The target was an anti-sigma factor from Actinomycetes, possibly a single domain of the full protein.

Target sequence: MVMGGVMHIDEAAEAPVNIRVPADKSQVAMIRAIAETLAVLADFSLDEVADIKLAVDEAAMTIIAGASPDAELKVALTAADQKFHAIIQSWFPVDNTLVQQGFGWHVLQTLTSLVAVHEGETRRNGRLVAIELSK

Starting minibinder sequence: MREEIIELMEEVEELIKEVRDKAGDDPEVLFELEKFETYAERLFEKFFSAEDEEKKEQVLEIMKLALKQFKEFAESN

Computed backbone of the complex, before any changes:
Amino acid sequence: MVMGGVMHIDEAAEAPVNIRVPADKSQVAMIRAIAETLAVLADFSLDEVADIKLAVDEAAMTIIAGASPDAELKVALTAADQKFHAIIQSWFPVDNTLVQQGFGWHVLQTLTSLVAVHEGETRRNGRLVAIELSK
Amino acid sequence: MREEIIELMEEVEELIKEVRDKAGDDPEVLFELEKFETYAERLFEKFFSAEDEEKKEQVLEIMKLALKQFKEFAESN
């Protein structure tokens, strides 16, 4: 199955907390709150929690901006062993690209130790696009 | 580096004021402006709290890149 060929994204989504919601800006506040809660429970410092919140917020907004209007936003969050990890993905139409040039993108790179973009196999209607980050 | 960060903070503040005055009620510009304000504040906090000069330089360079990108956004709108 060609859609299922993006296994590297699915493997990272085995994180303890998985979220599936419409790819809409209104959902970002909830995702941010969950990431904050996970980071606090994992004993990250206040500084680190602030960075995690902004990083997840920016990554989610970036994915949503390129996603199809009807797409689902899939978020996988892990906070354990002094590591925070997130994969945020959605379905992008053929003509949309992930913006990696805005000021938010540069800031995201400062707030995290890893930022990576993953794209699935391109199909007639588009492809999956994911941002992976860790702190 | 101390005078450079102060000059950068002044430049960021001036740009924020200019863009806010120009934006009126444009929701896309206001949204991006508020993002930039939030990110700039966090970057300055990281600059002043960083314990070594290498980290301070990294944050300073990222702030410069972010400022450049926001200027380009502002000139397009």

All structures and binding outcomes below were computed, and none was measured.

Binding strength for the Q69H mutant was predicted to be about level with the starting design. In the binder's third helix, Q69 had lain against target G102, F103 and H106, whereas histidine kept only F103. The pose shifted, and new contacts, including a salt bridge from binder E34 to target K53, may have offset the losses. The starting design remained the template, the best design so far on which each mutant was built.

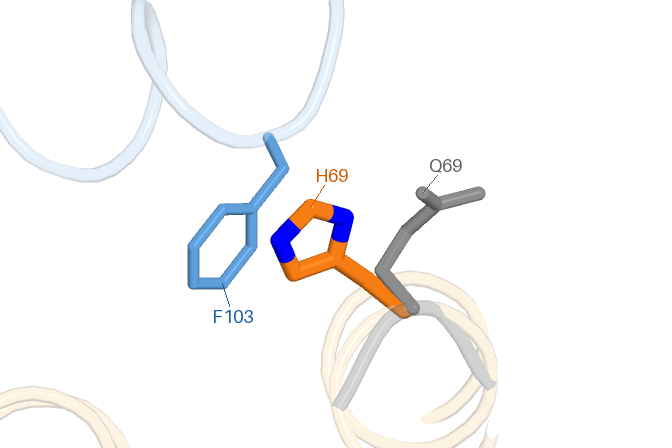
Q69H near target F103, with the old binder laid onto the new pose, the old side chain gray, the new one orange and target residues blue. These views use one predicted model apiece and draw its polar contacts as dashes; only those that persist from model to model count as bonds in the text.

When introduced into the binder's second helix, Y39R greatly improved predicted binding. Tyrosine had hydrogen-bonded to target E58 and rested on L54, F103, G104 and V107. Arginine kept all these partners except L54 and formed a salt bridge with E58, which binder K35 gave up. Its long chain and charged tip probably suited a hydrophobic patch bordered by an acid. This mutant became the template.

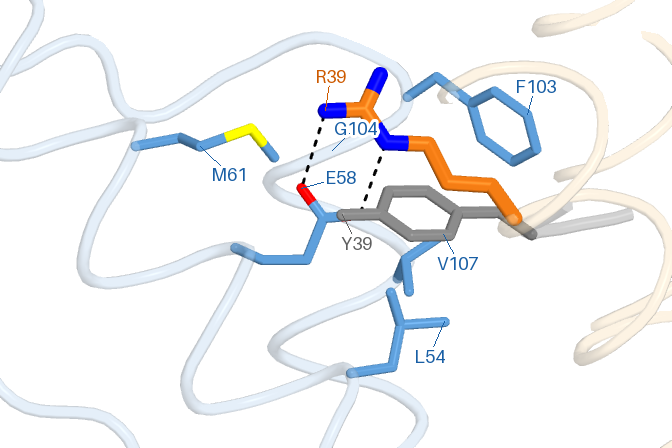
Y39R with target L54, E58, M61, F103, G104 and V107.

With K35L/I62V in place, predicted binding fell. Leucine touched target M61 as lysine had, while the shorter valine in the third helix retained H106 but lost F103. Binder K46 also lost its salt bridge to target D47, and binder E45 approached that like-charged residue. Neither swap could be blamed individually, and the template was retained.

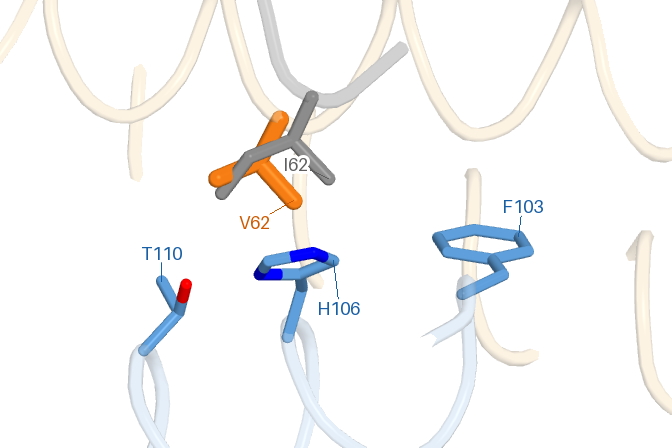
I62V with target F103, H106 and T110.

In the K46R mutant, predicted recognition of the target was far poorer. The second-helix lysine had formed salt bridges with target D47 and D51 and touched L111, close to the positive K135. No reliable pose was obtained with arginine, and the swap was dropped. Charge was conserved, so the bulkier tip may have fitted poorly, although no contacts were available to confirm this.

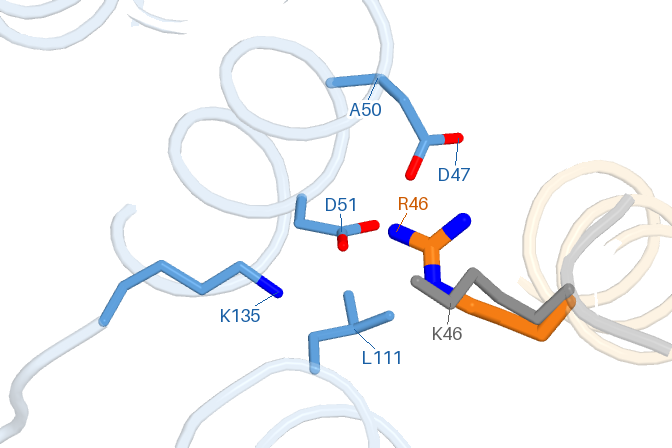
K46R laid onto the template's pose, with target D47, A50, D51, L111 and K135.

The R42Y/L43R swaps sharply weakened predicted affinity and left the pose uncertain. Both lay in the second helix, where R42 had paired with target D47 and D51, and L43 had sat against F103, V107 and T110. Removing a charge from the acidic patch and adding one at a largely hydrophobic surface could each have been costly. The pair was discarded.

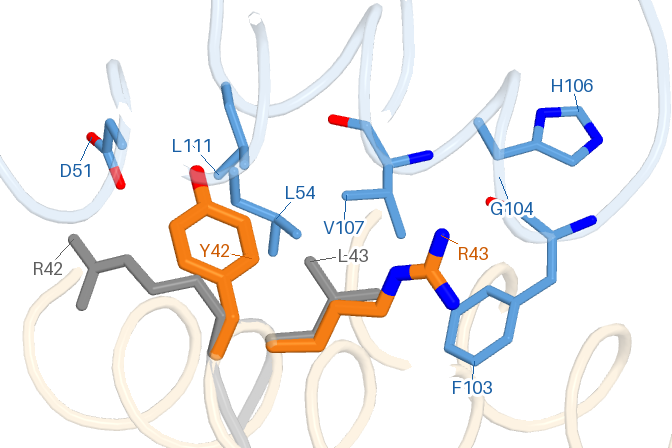
R42Y/L43R laid onto the template's pose, with target D51, L54, F103, V107 and L111.

Relative to the template, F36L/R42Q greatly weakened the modelled association. In the second helix, F36 had packed against target F103, but leucine found no consistent partner. Neutral glutamine at 42 could not reproduce the salt bridges to target D47 and D51 and touched only L54. The pose moved, drawing binder R39 off target G104 and V107, and neither swap was kept.

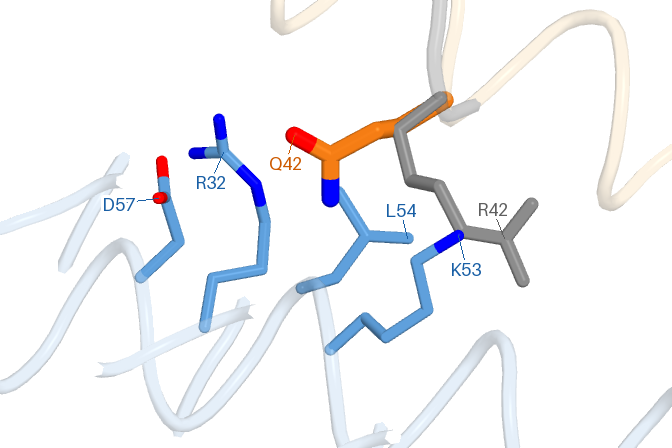
R42Q with target R32, K53, L54 and D57, the old binder laid onto the new pose.

Binding strength for the I62V/L65F mutant was predicted to be far higher than for the template. In the third helix, L65 had lacked a stable target contact, whereas phenylalanine reached G102 and H106. This time valine at 62 preserved contact with both target F103 and H106. The added aromatic packing was a plausible explanation, but the swaps were not separated. Both were carried forward.

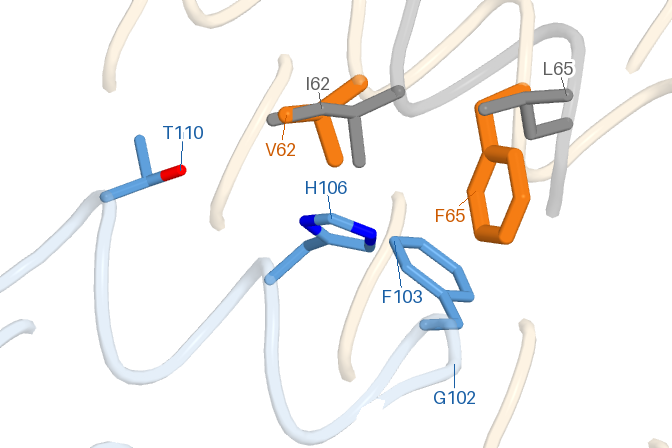
I62V/L65F with target G102, F103, H106 and T110.

Introduced into this template, Q69S had little effect on predicted binding. Glutamine now only grazed target G102 and F103, so serine, which made no lasting contact, probably had little to lose. Q69 was retained.

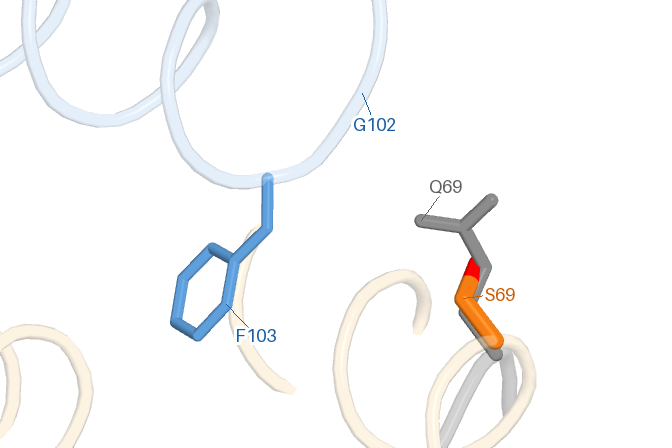
Q69S with target G102 and F103.

With R42K/S49V in place, predicted binding fell steeply. Lysine at 42 kept the salt bridge to target D51 but lost D47 and A50. Further along the second helix, valine could not reproduce the hydrogen bond from S49 to target D47, and binder K46 also let go of that aspartate. This loss of pairing with D47 probably mattered, and the mutant was set aside.

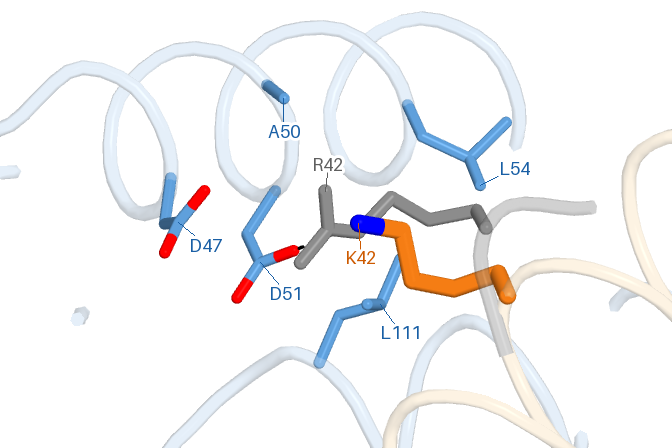
R42K with target D47, A50, D51, L54 and L111.

In the M63L mutant, predicted recognition was essentially intact. The third-helix methionine had touched target F103, while leucine had no regular contact, and binder L43 lost target T110. These contacts appeared dispensable, but the swap offered no gain and was not adopted.

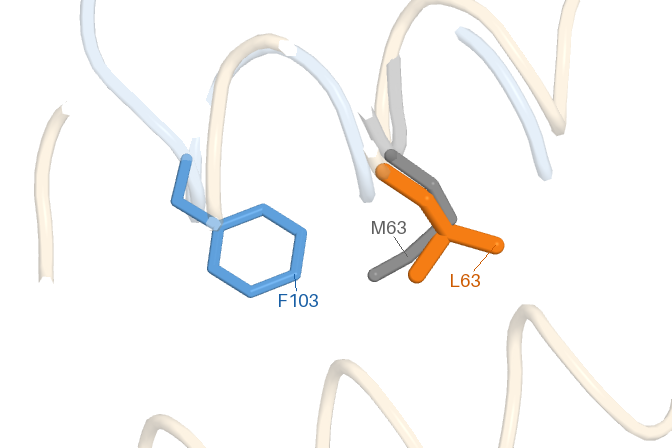
M63L with target F103.

The V62Y/F65E swaps weakened predicted affinity by a wide margin. Tyrosine at 62 held target H106 but lost F103, and glutamate at 65 only brushed H106, giving up the ring's packing there and on G102. A charged side chain was probably a poor substitute on this surface, although either swap could have contributed. The template stood.

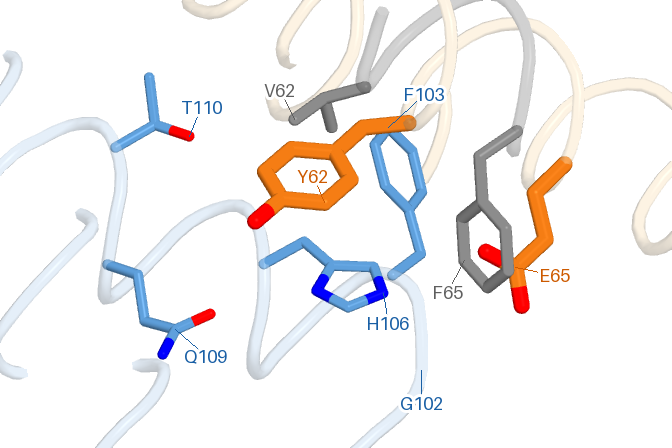
V62Y/F65E with target G102, F103, H106, Q109 and T110.

Relative to the template, S49H weakened the predicted association. Serine had hydrogen-bonded to target D47, which histidine scarcely touched. The larger ring may have been awkward beside the charged cluster, and serine was kept.

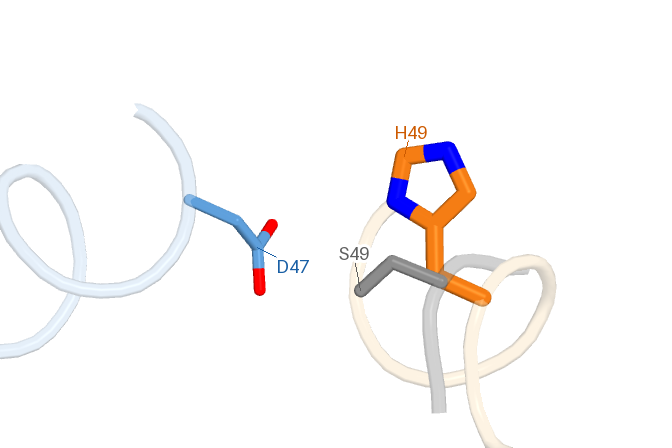
S49H with target D47.

Binding strength for the K46Y/V59H mutant was predicted to be far lower than for the template, and the binder could not be placed reliably. Tyrosine removed the charge that had paired with target D47 and D51, while V59 had made only glancing contact with target T110. The earlier K46R result made position 46 the likelier cause, without clearing V59H. Both swaps were dropped.

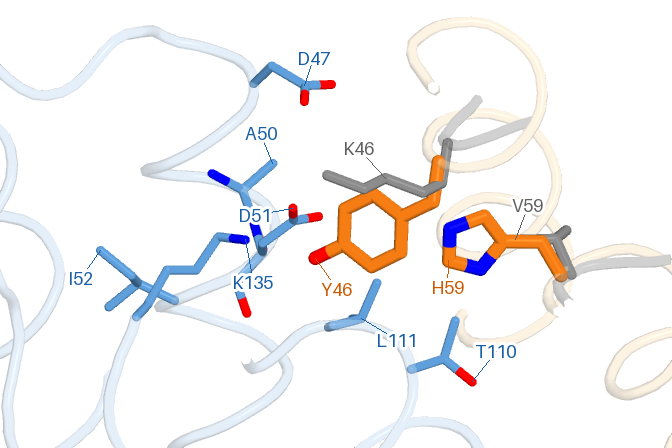
K46Y/V59H laid onto the template's pose, with target D47, D51, T110, L111 and K135.

When introduced together, R39S/K46R severely impaired predicted binding and yielded no dependable pose. Serine lacked the charge and reach with which R39 had engaged target E58, F103 and V107. Because K46R alone had already been very damaging, the cost of R39S could not be judged. The template was unchanged.

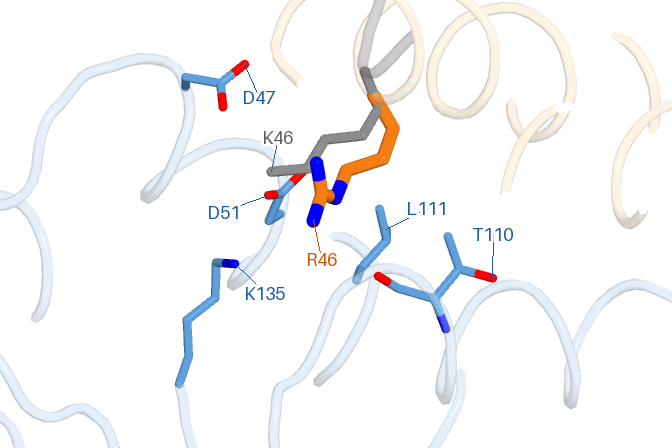
K46R laid onto the template's pose, with target D47, D51, T110, L111 and K135.

With K55D in place, predicted binding dropped sharply. The third-helix lysine had hydrogen-bonded to the backbone of target T110, and aspartate made no persistent contact. Being short and negative, it was presumably unable to donate that bond and may also have been disfavored by the target's acidic patch. Lysine was retained.

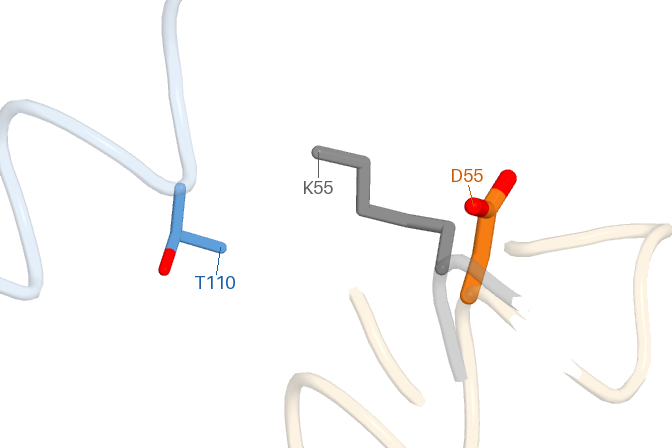
K55D with target T110.

In the A66G mutant, predicted recognition was better. Alanine in the third helix had packed against target F103, which glycine hardly touched. However, binder F65 now reached F103, binder Q69 hydrogen-bonded to its backbone, and binder F31 gained target K25. Although glycine usually destabilizes helices, removing the methyl group may have let neighboring residues settle around F103. This mutant became the template.

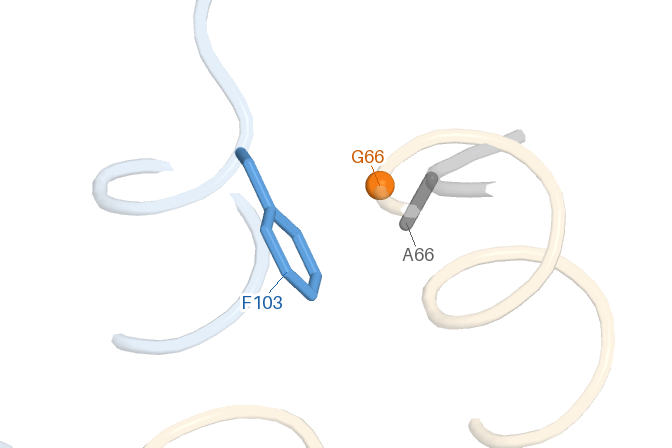
A66G with target F103.

The Q69N swap left predicted affinity much as it was. The shorter asparagine lost the hydrogen bond to the backbone of target F103 and kept only marginal contact. As with histidine and serine, position 69 appeared to contribute little, and glutamine stayed.

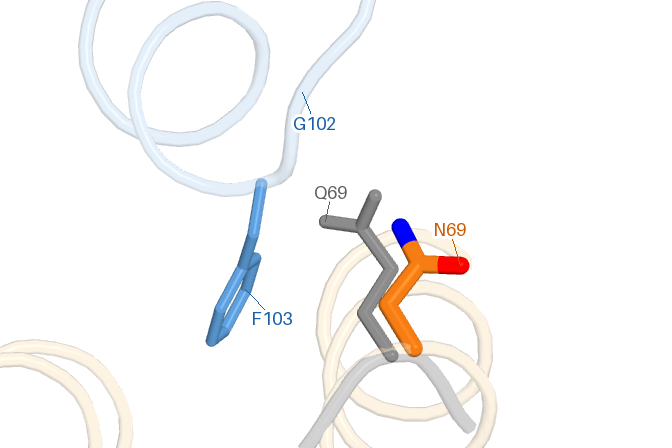
Q69N with target G102 and F103.

Relative to the template, F31M/S49V did not appreciably alter the predicted association. F31 in the second helix had rested on target K25 and M61, whereas methionine only skimmed K25. S49 was by now barely in contact with target D47, as was valine. This tolerance suggested that R42K had driven the earlier R42K/S49V loss, although the template had since changed. Neither swap was adopted.

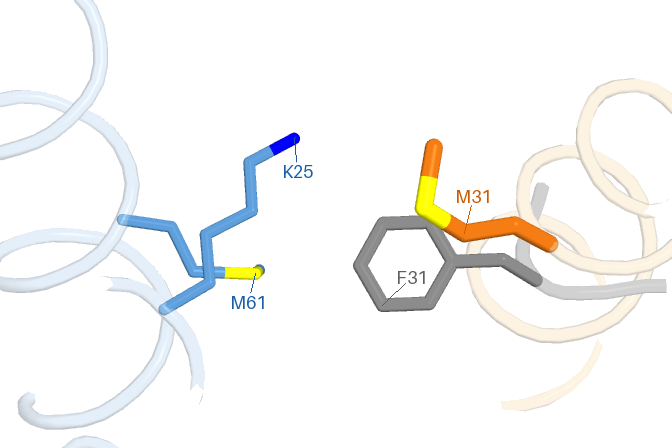
F31M with target K25 and M61.

Binding strength for the V62Y/F65I mutant was predicted to be lower than for the template. V62 had contacted target F103, H106 and V107, and F65 had covered G102, F103 and H106, but each replacement kept only H106. Binder E45 also came close to the like-charged target D47 and D51. Thinner packing around F103 was a likely cause, and the pair was rejected.

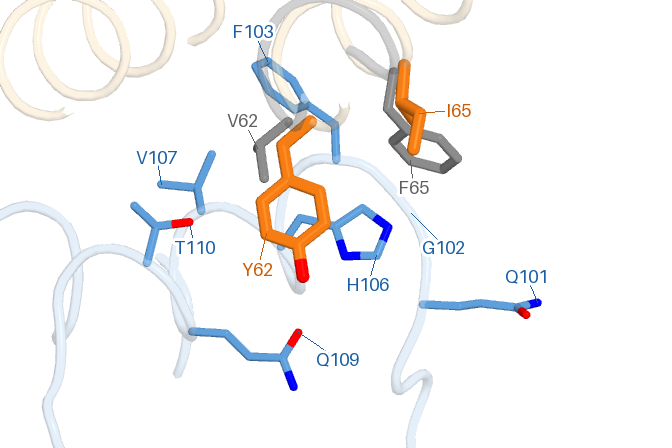
V62Y/F65I with target G102, F103, H106, V107 and T110.

The best design overall carried Y39R, I62V, L65F and A66G. It had a confidently modelled interface and was predicted to bind far better than the starting design.

Final sequence: MREEIIELMEEVEELIKEVRDKAGDDPEVLFELEKFETRAERLFEKFFSAEDEEKKEQVLEVMKFGLKQFKEFAESN

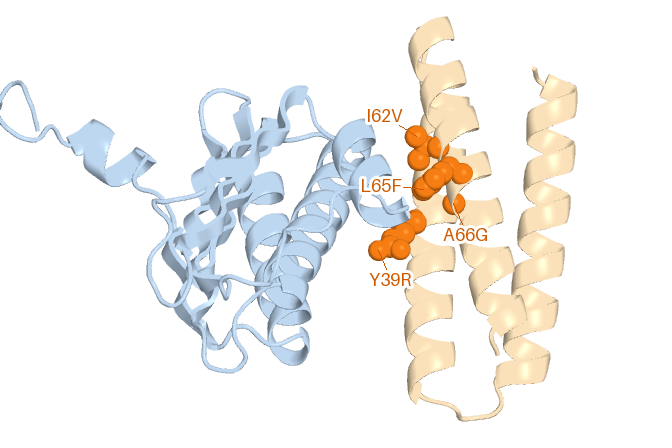
The final complex, with the target pale blue, the binder pale orange and side chains that differ from the start as orange spheres.

Overall, the predictions favored a binder with specific positive side chains facing the target's acids: arginine at 39 for E58, and arginine at 42 with lysine at 46 for D47 and D51. They also favored lysine at 55 for the backbone of target T110. Around target F103, H106 and V107, they favored hydrophobic packing from binder F36, L43, V62 and F65, with glycine at 66 apparently leaving room, although several of these residues were changed only in pairs. Binder positions 63 and 69, and probably 31, tolerated the swaps tried. The predictions argued against arginine at 46, histidine at 49 and aspartate at 55. On the evidence of paired swaps, they also discouraged replacing R42, even with lysine, or combining tyrosine at 62 with loss of the ring at 65.